The target is a methylated-DNA--protein-cysteine methyltransferase from a Moraxellaceae bacterium, a member of a family that repairs alkylated guanine in DNA. The site spans its N-terminal helix, the end of a second helix, a polar loop and the C-terminal tail. The binder is a helical minibinder of 81 residues.

Target sequence: MGEKQQAILMALNAIPEGHVTSYGEVARRAGLPGYARMVCRVLRDLPDRSTTPWWRVIRADGRFGMDEDCVAGREQRQRLRAEGVNMSASKVTGPWWQA

Starting binder sequence: MTKRERIIAFLKKREDKLKEIYREALKIAKEKGAPAMFRYLFRKLKPILNELAKKFDLDDYEAINELFIVLRKIRREVEKE

A model of the two together, with the target as the first chain:
């Protein structure tokens, strides 16, 4: 596993329960500003055995990255709701991961 | 004991070191921001991660999973102080 990939995994696993963050913020905390697309690739490529909290990552504008009509999009919403995240059908309002 | 229980015991023996690492990482975050915090944290956790992976024959995903289960508990404890 490459150093950038590992740094992104570390940042992802640091996201606290009941909070959300953006793809860009994960990249910034991994020391990789501007690498939001690489965060997307890391999340896409997570193996089933991973417990990395992928559902806590959303778009910076608060919208979900995945459609409600796909299994992963429904699971993301279910997990965020179970963690007490404030959300509507289309948008998360918080709480956001604070530095 | 199960493999999971042995992994937890391994990491529990290192709890004081992990708390010290996390407290220093928080200081760095306050002074220099999150990228500097994670650079420090990654550097300090890597030897423990490598030892864990080798001892229990874990790949990187599995080792990170197990380490961060413990680190999340430590985070809660330190942040309540």

Residues of the target are always marked as such, and all others belong to the binder. At the start, A34, F38 and F42 on binder helix 2 face target M10, A14, R29 and W97. On helix 3, Y61, I64 and F68 cover a patch that includes target L9, M10 and N13, while N65 hydrogen-bonds to the loop around target T51. All structures and binding outcomes here are computer predictions, not measurements. Each design is made from, and compared with, the best one so far, called the parent.

Predicted binding after A34L+F38I is worse than that of the parent. L34 keeps the contact with target R29 and adds target W97 and A99, but I38 gives up the ring's contacts with target A14 and W97, touching target A11 and R29 instead. A branched aliphatic side chain may cover this surface less well than an aromatic ring, although the two replacements cannot be separated.

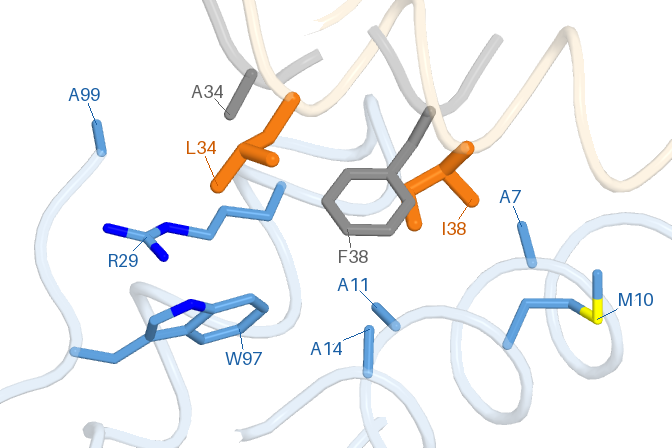
A34L+F38I near target A11, A14, R29 and W97, with old side chains in gray, new ones in orange and target residues in blue. The close-ups each come from a single predicted structure, whose polar contacts are dashed; the text counts only contacts that most of the models share.

A34W renders the binder no more or less sticky toward the target in the prediction. Alanine touches target R29, and the indole keeps that contact while extending to target E25. Lying against these flexible, charged side chains apparently adds little, and A34 stays.

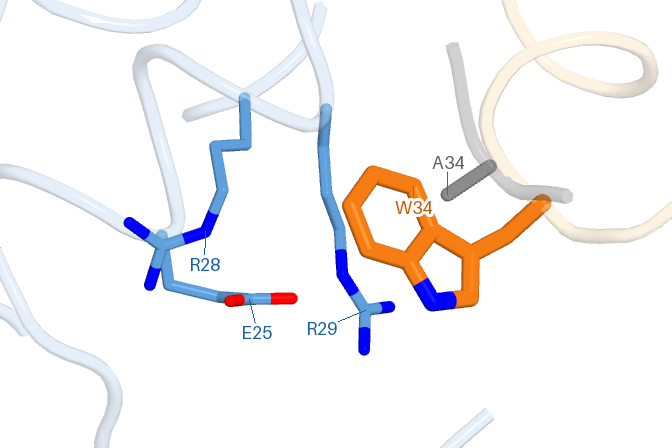
A34W with target E25, R28 and R29.

Relative to the parent, A29E makes the modelled interaction neither stronger nor weaker. This helix 1 position has no steady contact as alanine, whereas glutamate forms a salt bridge with target R29 and touches target A99. The salt bridge from D59 to target R49 disappears, so gain and loss may cancel. The replacement is not kept.

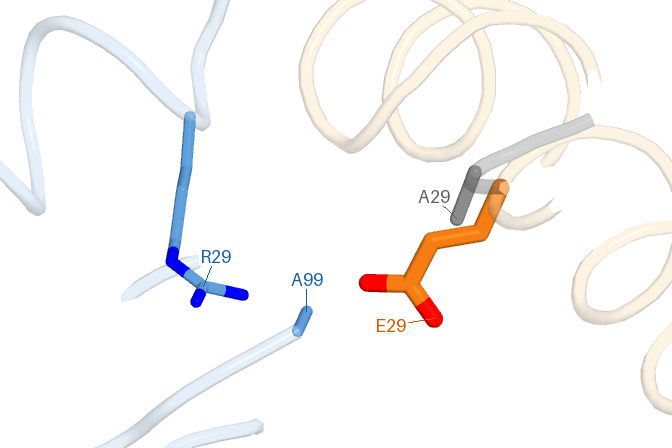
A29E with target R29 and A99.

The combination F42W+N65Q is predicted to be affinity-reducing. W42 still rests against target M10 and also reaches target Q6. Q65 remains hydrogen-bonded to target T51 but loses asparagine's contacts with target S50 and the backbone of target R49. The longer amide may fit the loop less closely, though the tryptophan could also be responsible.

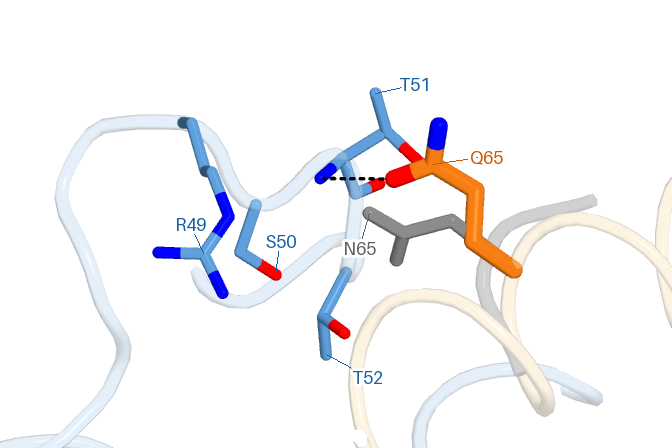
N65Q beside the loop from target R49 to T52.

Following F42V, the binder is expected to bind more weakly. Valine retains the contact with target M10 and adds target A7, and N65 gains hydrogen bonds to target S50 and T52. These gains do not explain the decline. One possibility is that valine buries less of the methionine than a phenyl ring does, and it also favors a helix less.

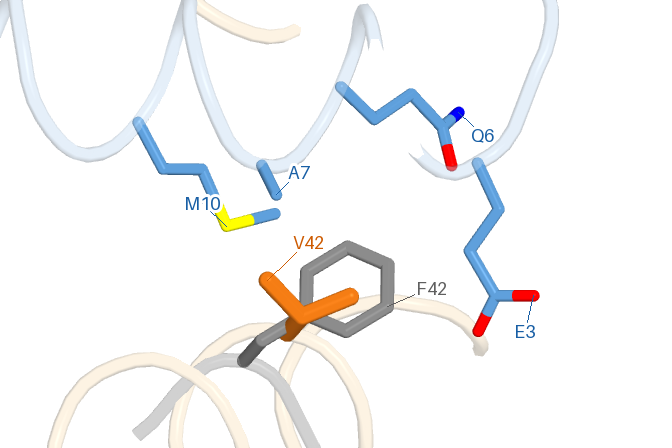
F42V with target Q6, A7 and M10.

In the presence of D60E, predicted binding appears enhanced. At the start of helix 3, aspartate only touches target M1. Glutamate keeps that contact and hydrogen-bonds to target Q6, while R72 loses its bond to the side chain of target N13. The extra methylene probably brings the carboxylate within easier reach of the glutamine amide. This design becomes the parent.

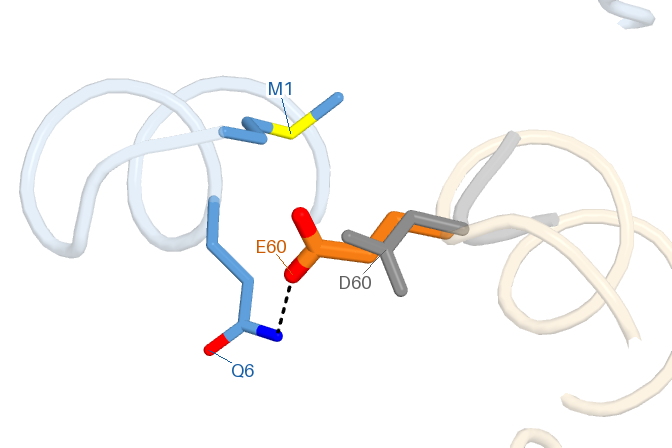
D60E with target M1 and Q6.

With N65R, binding is computed to be worse than the parent's. Asparagine hydrogen-bonds to the side chain of target T51 and the backbone of target R49 and T51, whereas arginine merely lies against target T51. E62 also loses its contact with target R49. The long side chain seems unable to place its polar end where the short amide sits.

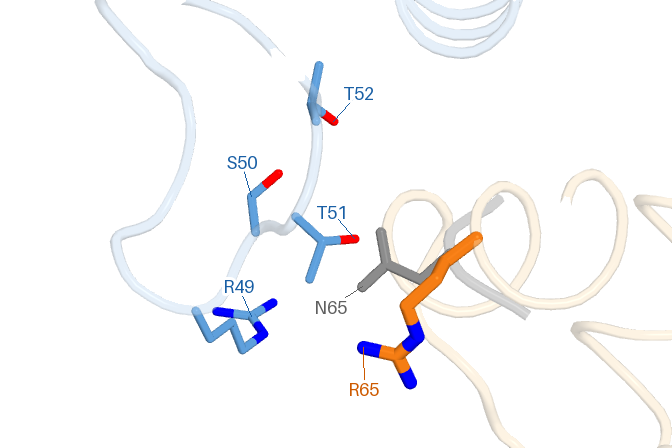
N65R with target R49, S50, T51 and T52.

K46L+N65E leaves the binder less sticky toward the target in the model. Position 46, on helix 2, only grazes target Q6 as either residue. E65 hydrogen-bonds to target S50 and T52 and the backbone of target T51 and T52, and E62 gains a salt bridge with target R49. The contacts thus offer no clear reason for the loss, which might reflect the cost of partly burying a charge or the removal of the lysine.

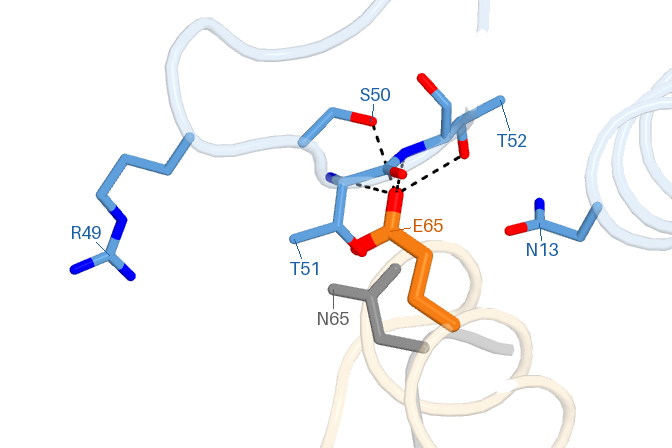
N65E with target N13, S50, T51 and T52.

Compared with the parent, A34T+F68S makes the predicted interaction far weaker. The model cannot place this binder reliably, so its contacts are unknown. In the parent, A34 just brushes target R29 and A99, while F68 covers target M10, N13 and A14. Exchanging that ring for a small polar group is the likelier cause, but it is not tested alone.

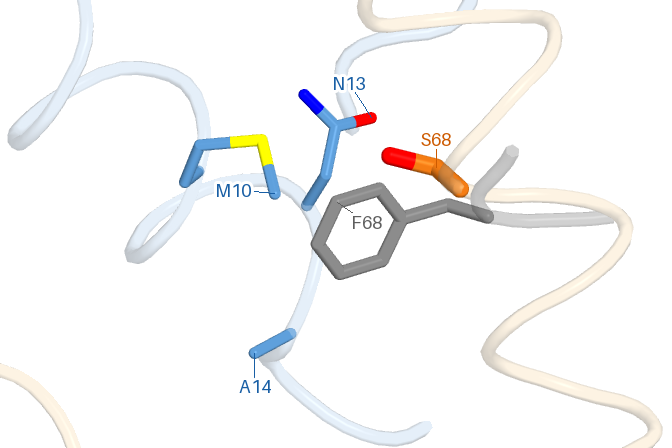
F68S with target M10, N13 and A14.

F42Q+F68G is strongly affinity-reducing in the calculation. Q42 touches target A7 and M10 in place of target M10 and A11, and G68 retains only a faint contact with target N13. Both rings flanking target M10 are gone, which probably strips much of the hydrophobic center from the interface. Glycine may also destabilize helix 3.

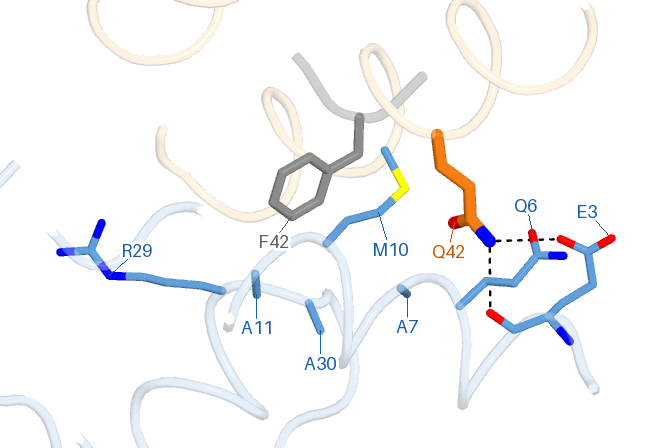
F42Q with target A7, M10 and A11.

After F42Y+N65T, the binder is predicted to bind far more weakly. No dependable pose emerges. Tyrosine adds a hydroxyl to the ring that meets target M10 and A11, and threonine puts a shorter, branched side chain where the amide bonds to the target loop. Either could be disruptive.

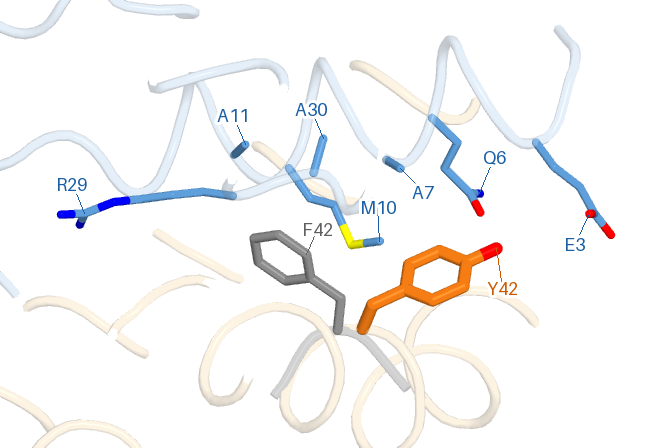
F42Y laid onto the parent's pose, near target A7, M10 and A11.

With N65Y present, modelled binding appears greatly diminished. Tyrosine lies against target T51 but makes none of asparagine's hydrogen bonds to the loop. New contacts from P35 to target R28 and from F42 to target A7 do not compensate. As with arginine, a large side chain here seems to trade a close polar fit for simple surface contact.

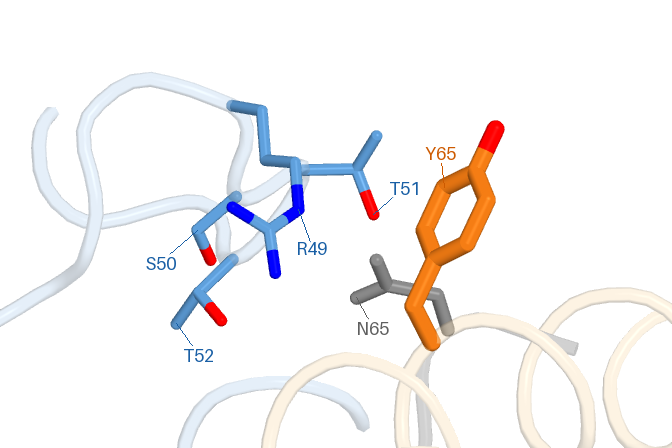
N65Y with target R49, S50, T51 and T52.

Computed binding after L49I falls below that of the parent. On helix 2, leucine touches target Q6, whereas isoleucine touches target M10. D59 loses its salt bridge with target R49, and N65 exchanges its bond to that residue's backbone for bonds to target N13 and T52. Branching closer to the backbone may alter how the helices sit, so even an isomer is not a neutral substitute.

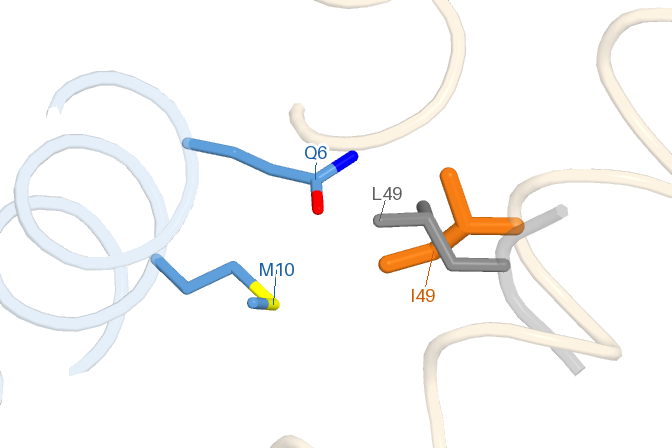
L49I with target Q6 and M10.

A34F is predicted to make the binder much less sticky toward the target. The ring contacts target R29, Q98 and A99, which alanine hardly reaches. Elsewhere, L45 gains target M10, F42 loses target A11, and N65 loses its bond to the backbone of target R49. Bulk alone is no explanation, since tryptophan was tolerated in the earlier parent. Phenylalanine faces the target's tail, unlike tryptophan, and may nudge the binder out of position.

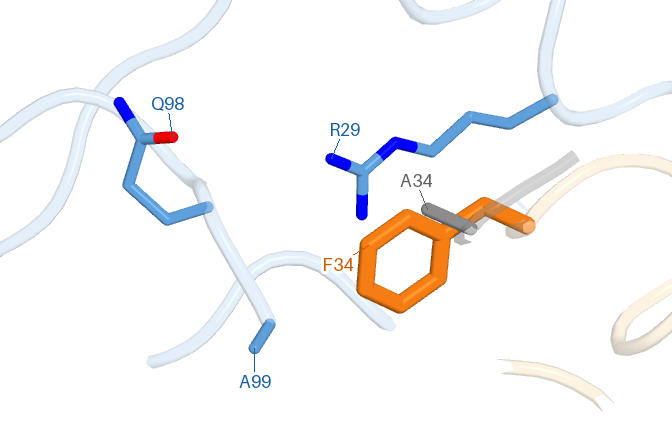
A34F with target R29, Q98 and A99.

Relative to the parent, L49M+D59G makes the expected interaction far weaker. Like isoleucine, M49 contacts target M10 instead of target Q6. G59, in the loop before helix 3, cannot form the salt bridge with target R49, and E62 and N65 lose their contacts with that residue too. Weaker attachment to the target loop and a more flexible binder loop may both contribute.

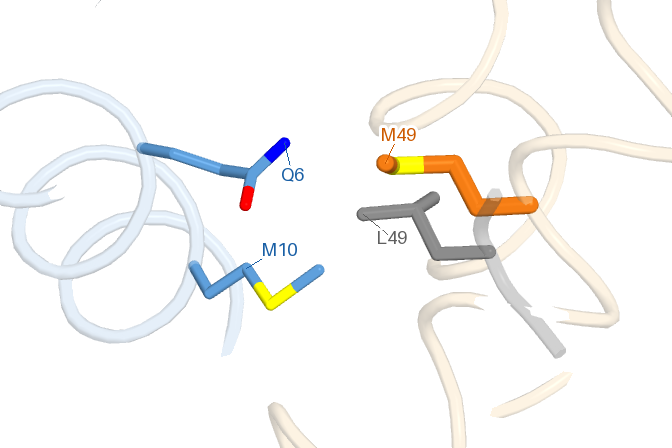
L49M with target Q6 and M10.

The pair D59R+R75E is computed to be strongly affinity-reducing. Its pose is too uncertain to interpret. In the parent, D59 pairs with target R49, and R75 on helix 3 rests against target P16. Both charges are reversed, and repulsion between R59 and target R49 is a plausible but unisolated cause.

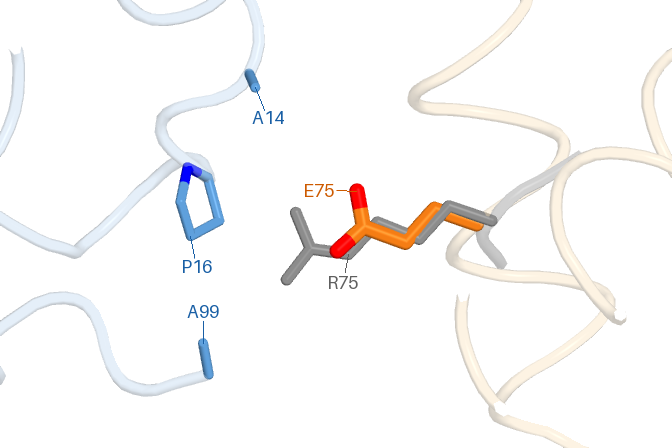
R75E with target A14, P16 and A99.

Following F42P+E62M, the binder binds more weakly in the model. P42 touches target Q6, A7 and M10, while M62 extends glutamate's contact with target R49 to target P47 and S50. The binder shifts, with F38 leaving target W97 for target M10 and A11, and I64 losing target N13. Proline may distort helix 2, and methionine removes an acid beside an arginine.

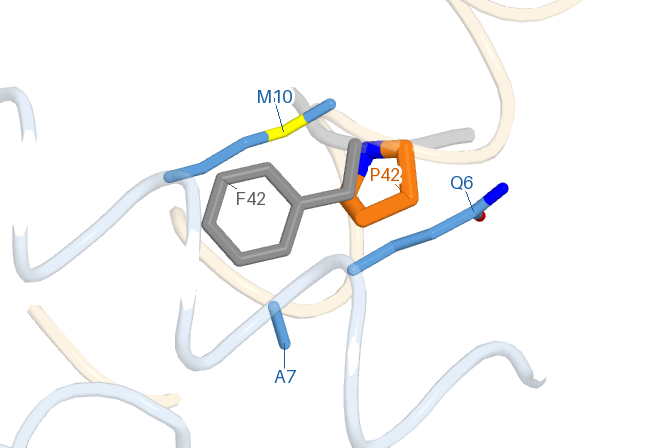
F42P with target Q6, A7 and M10, the old binder laid onto the new pose.

In the presence of R72N, computed binding appears enhanced. Both side chains hydrogen-bond from helix 3 to the backbone of target N13. N65 gives up the backbone of target R49 and gains bonds to target N13, S50 and T52. Asparagine may make the same bond with less flexibility to lose, and it removes a positive charge that lay near target R56 in the starting design. This design becomes the parent.

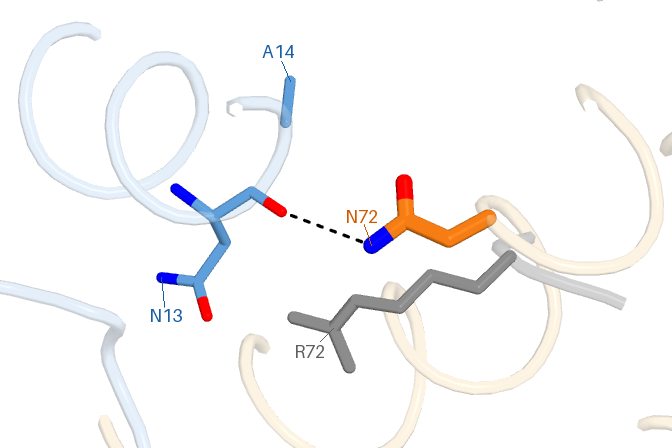
R72N with target N13 and A14.

Predicted binding after P35E+D59E is better than that of the parent. On helix 2, proline only skims target R28 and R29, whereas E35 lies against target R28. E59 has no steady contact, so the salt bridge with target R49 is lost. Y61 gains target S50 and leaves target M1 and L9, and A34 leaves target R29. An acid near the two arginines may be favorable even without a salt bridge, but neither replacement can be credited alone. Both are kept.

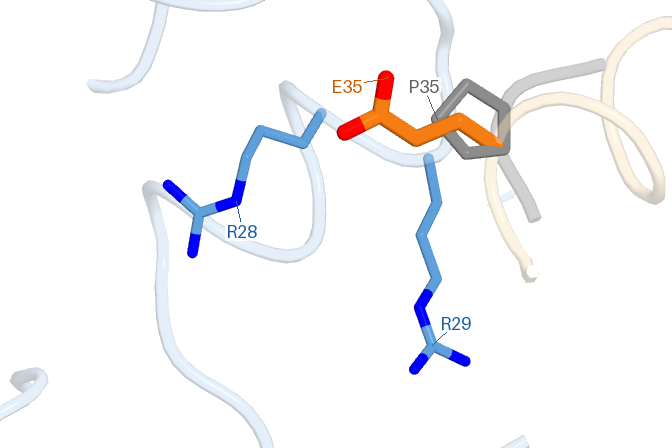
P35E with target R28 and R29.

The best design overall is P35E+D59E+D60E+R72N, which has a confidently modelled interface and is predicted to bind far better than the starting binder.

Final binder sequence: MTKRERIIAFLKKREDKLKEIYREALKIAKEKGAEAMFRYLFRKLKPILNELAKKFDLEEYEAINELFIVLNKIRREVEKE

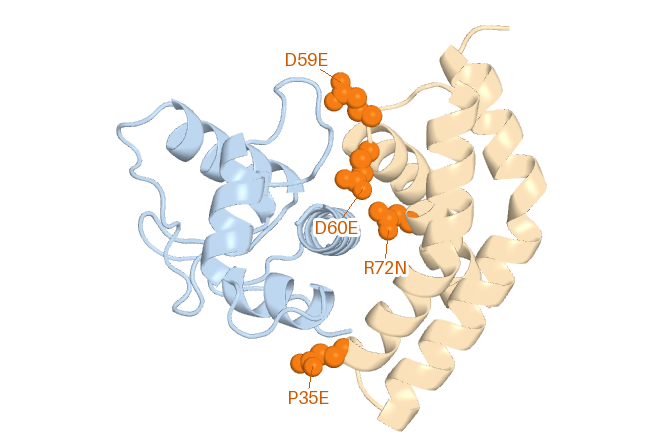
The final complex, with the target in pale blue, the binder in pale orange and side chains that differ from the start as orange spheres.

For this target, the predictions favor a hydrophobic center around target M10, formed by F42, I64 and F68, with F38 against target R29 and W97. Every design that replaces one of these phenylalanines fares worse, although only F42V does so in isolation. The target loop from S50 to T52 is best met by the short, neutral amide of N65, with Y61 alongside. Asparagine also suits position 72, at the backbone of target N13, and glutamate suits position 60, within reach of target Q6.

At the edges, the predictions lean toward acidic residues near the target's arginines, with E35 beside target R28 and E62 forming a salt bridge with target R49. The salt bridge from position 59 appears dispensable. They disfavor arginine or tyrosine at 65, isoleucine in place of L49 and phenylalanine at 34, where no replacement tried improves on alanine. Added contacts alone are a poor guide, since several designs gain hydrogen bonds or salt bridges without any gain in predicted binding.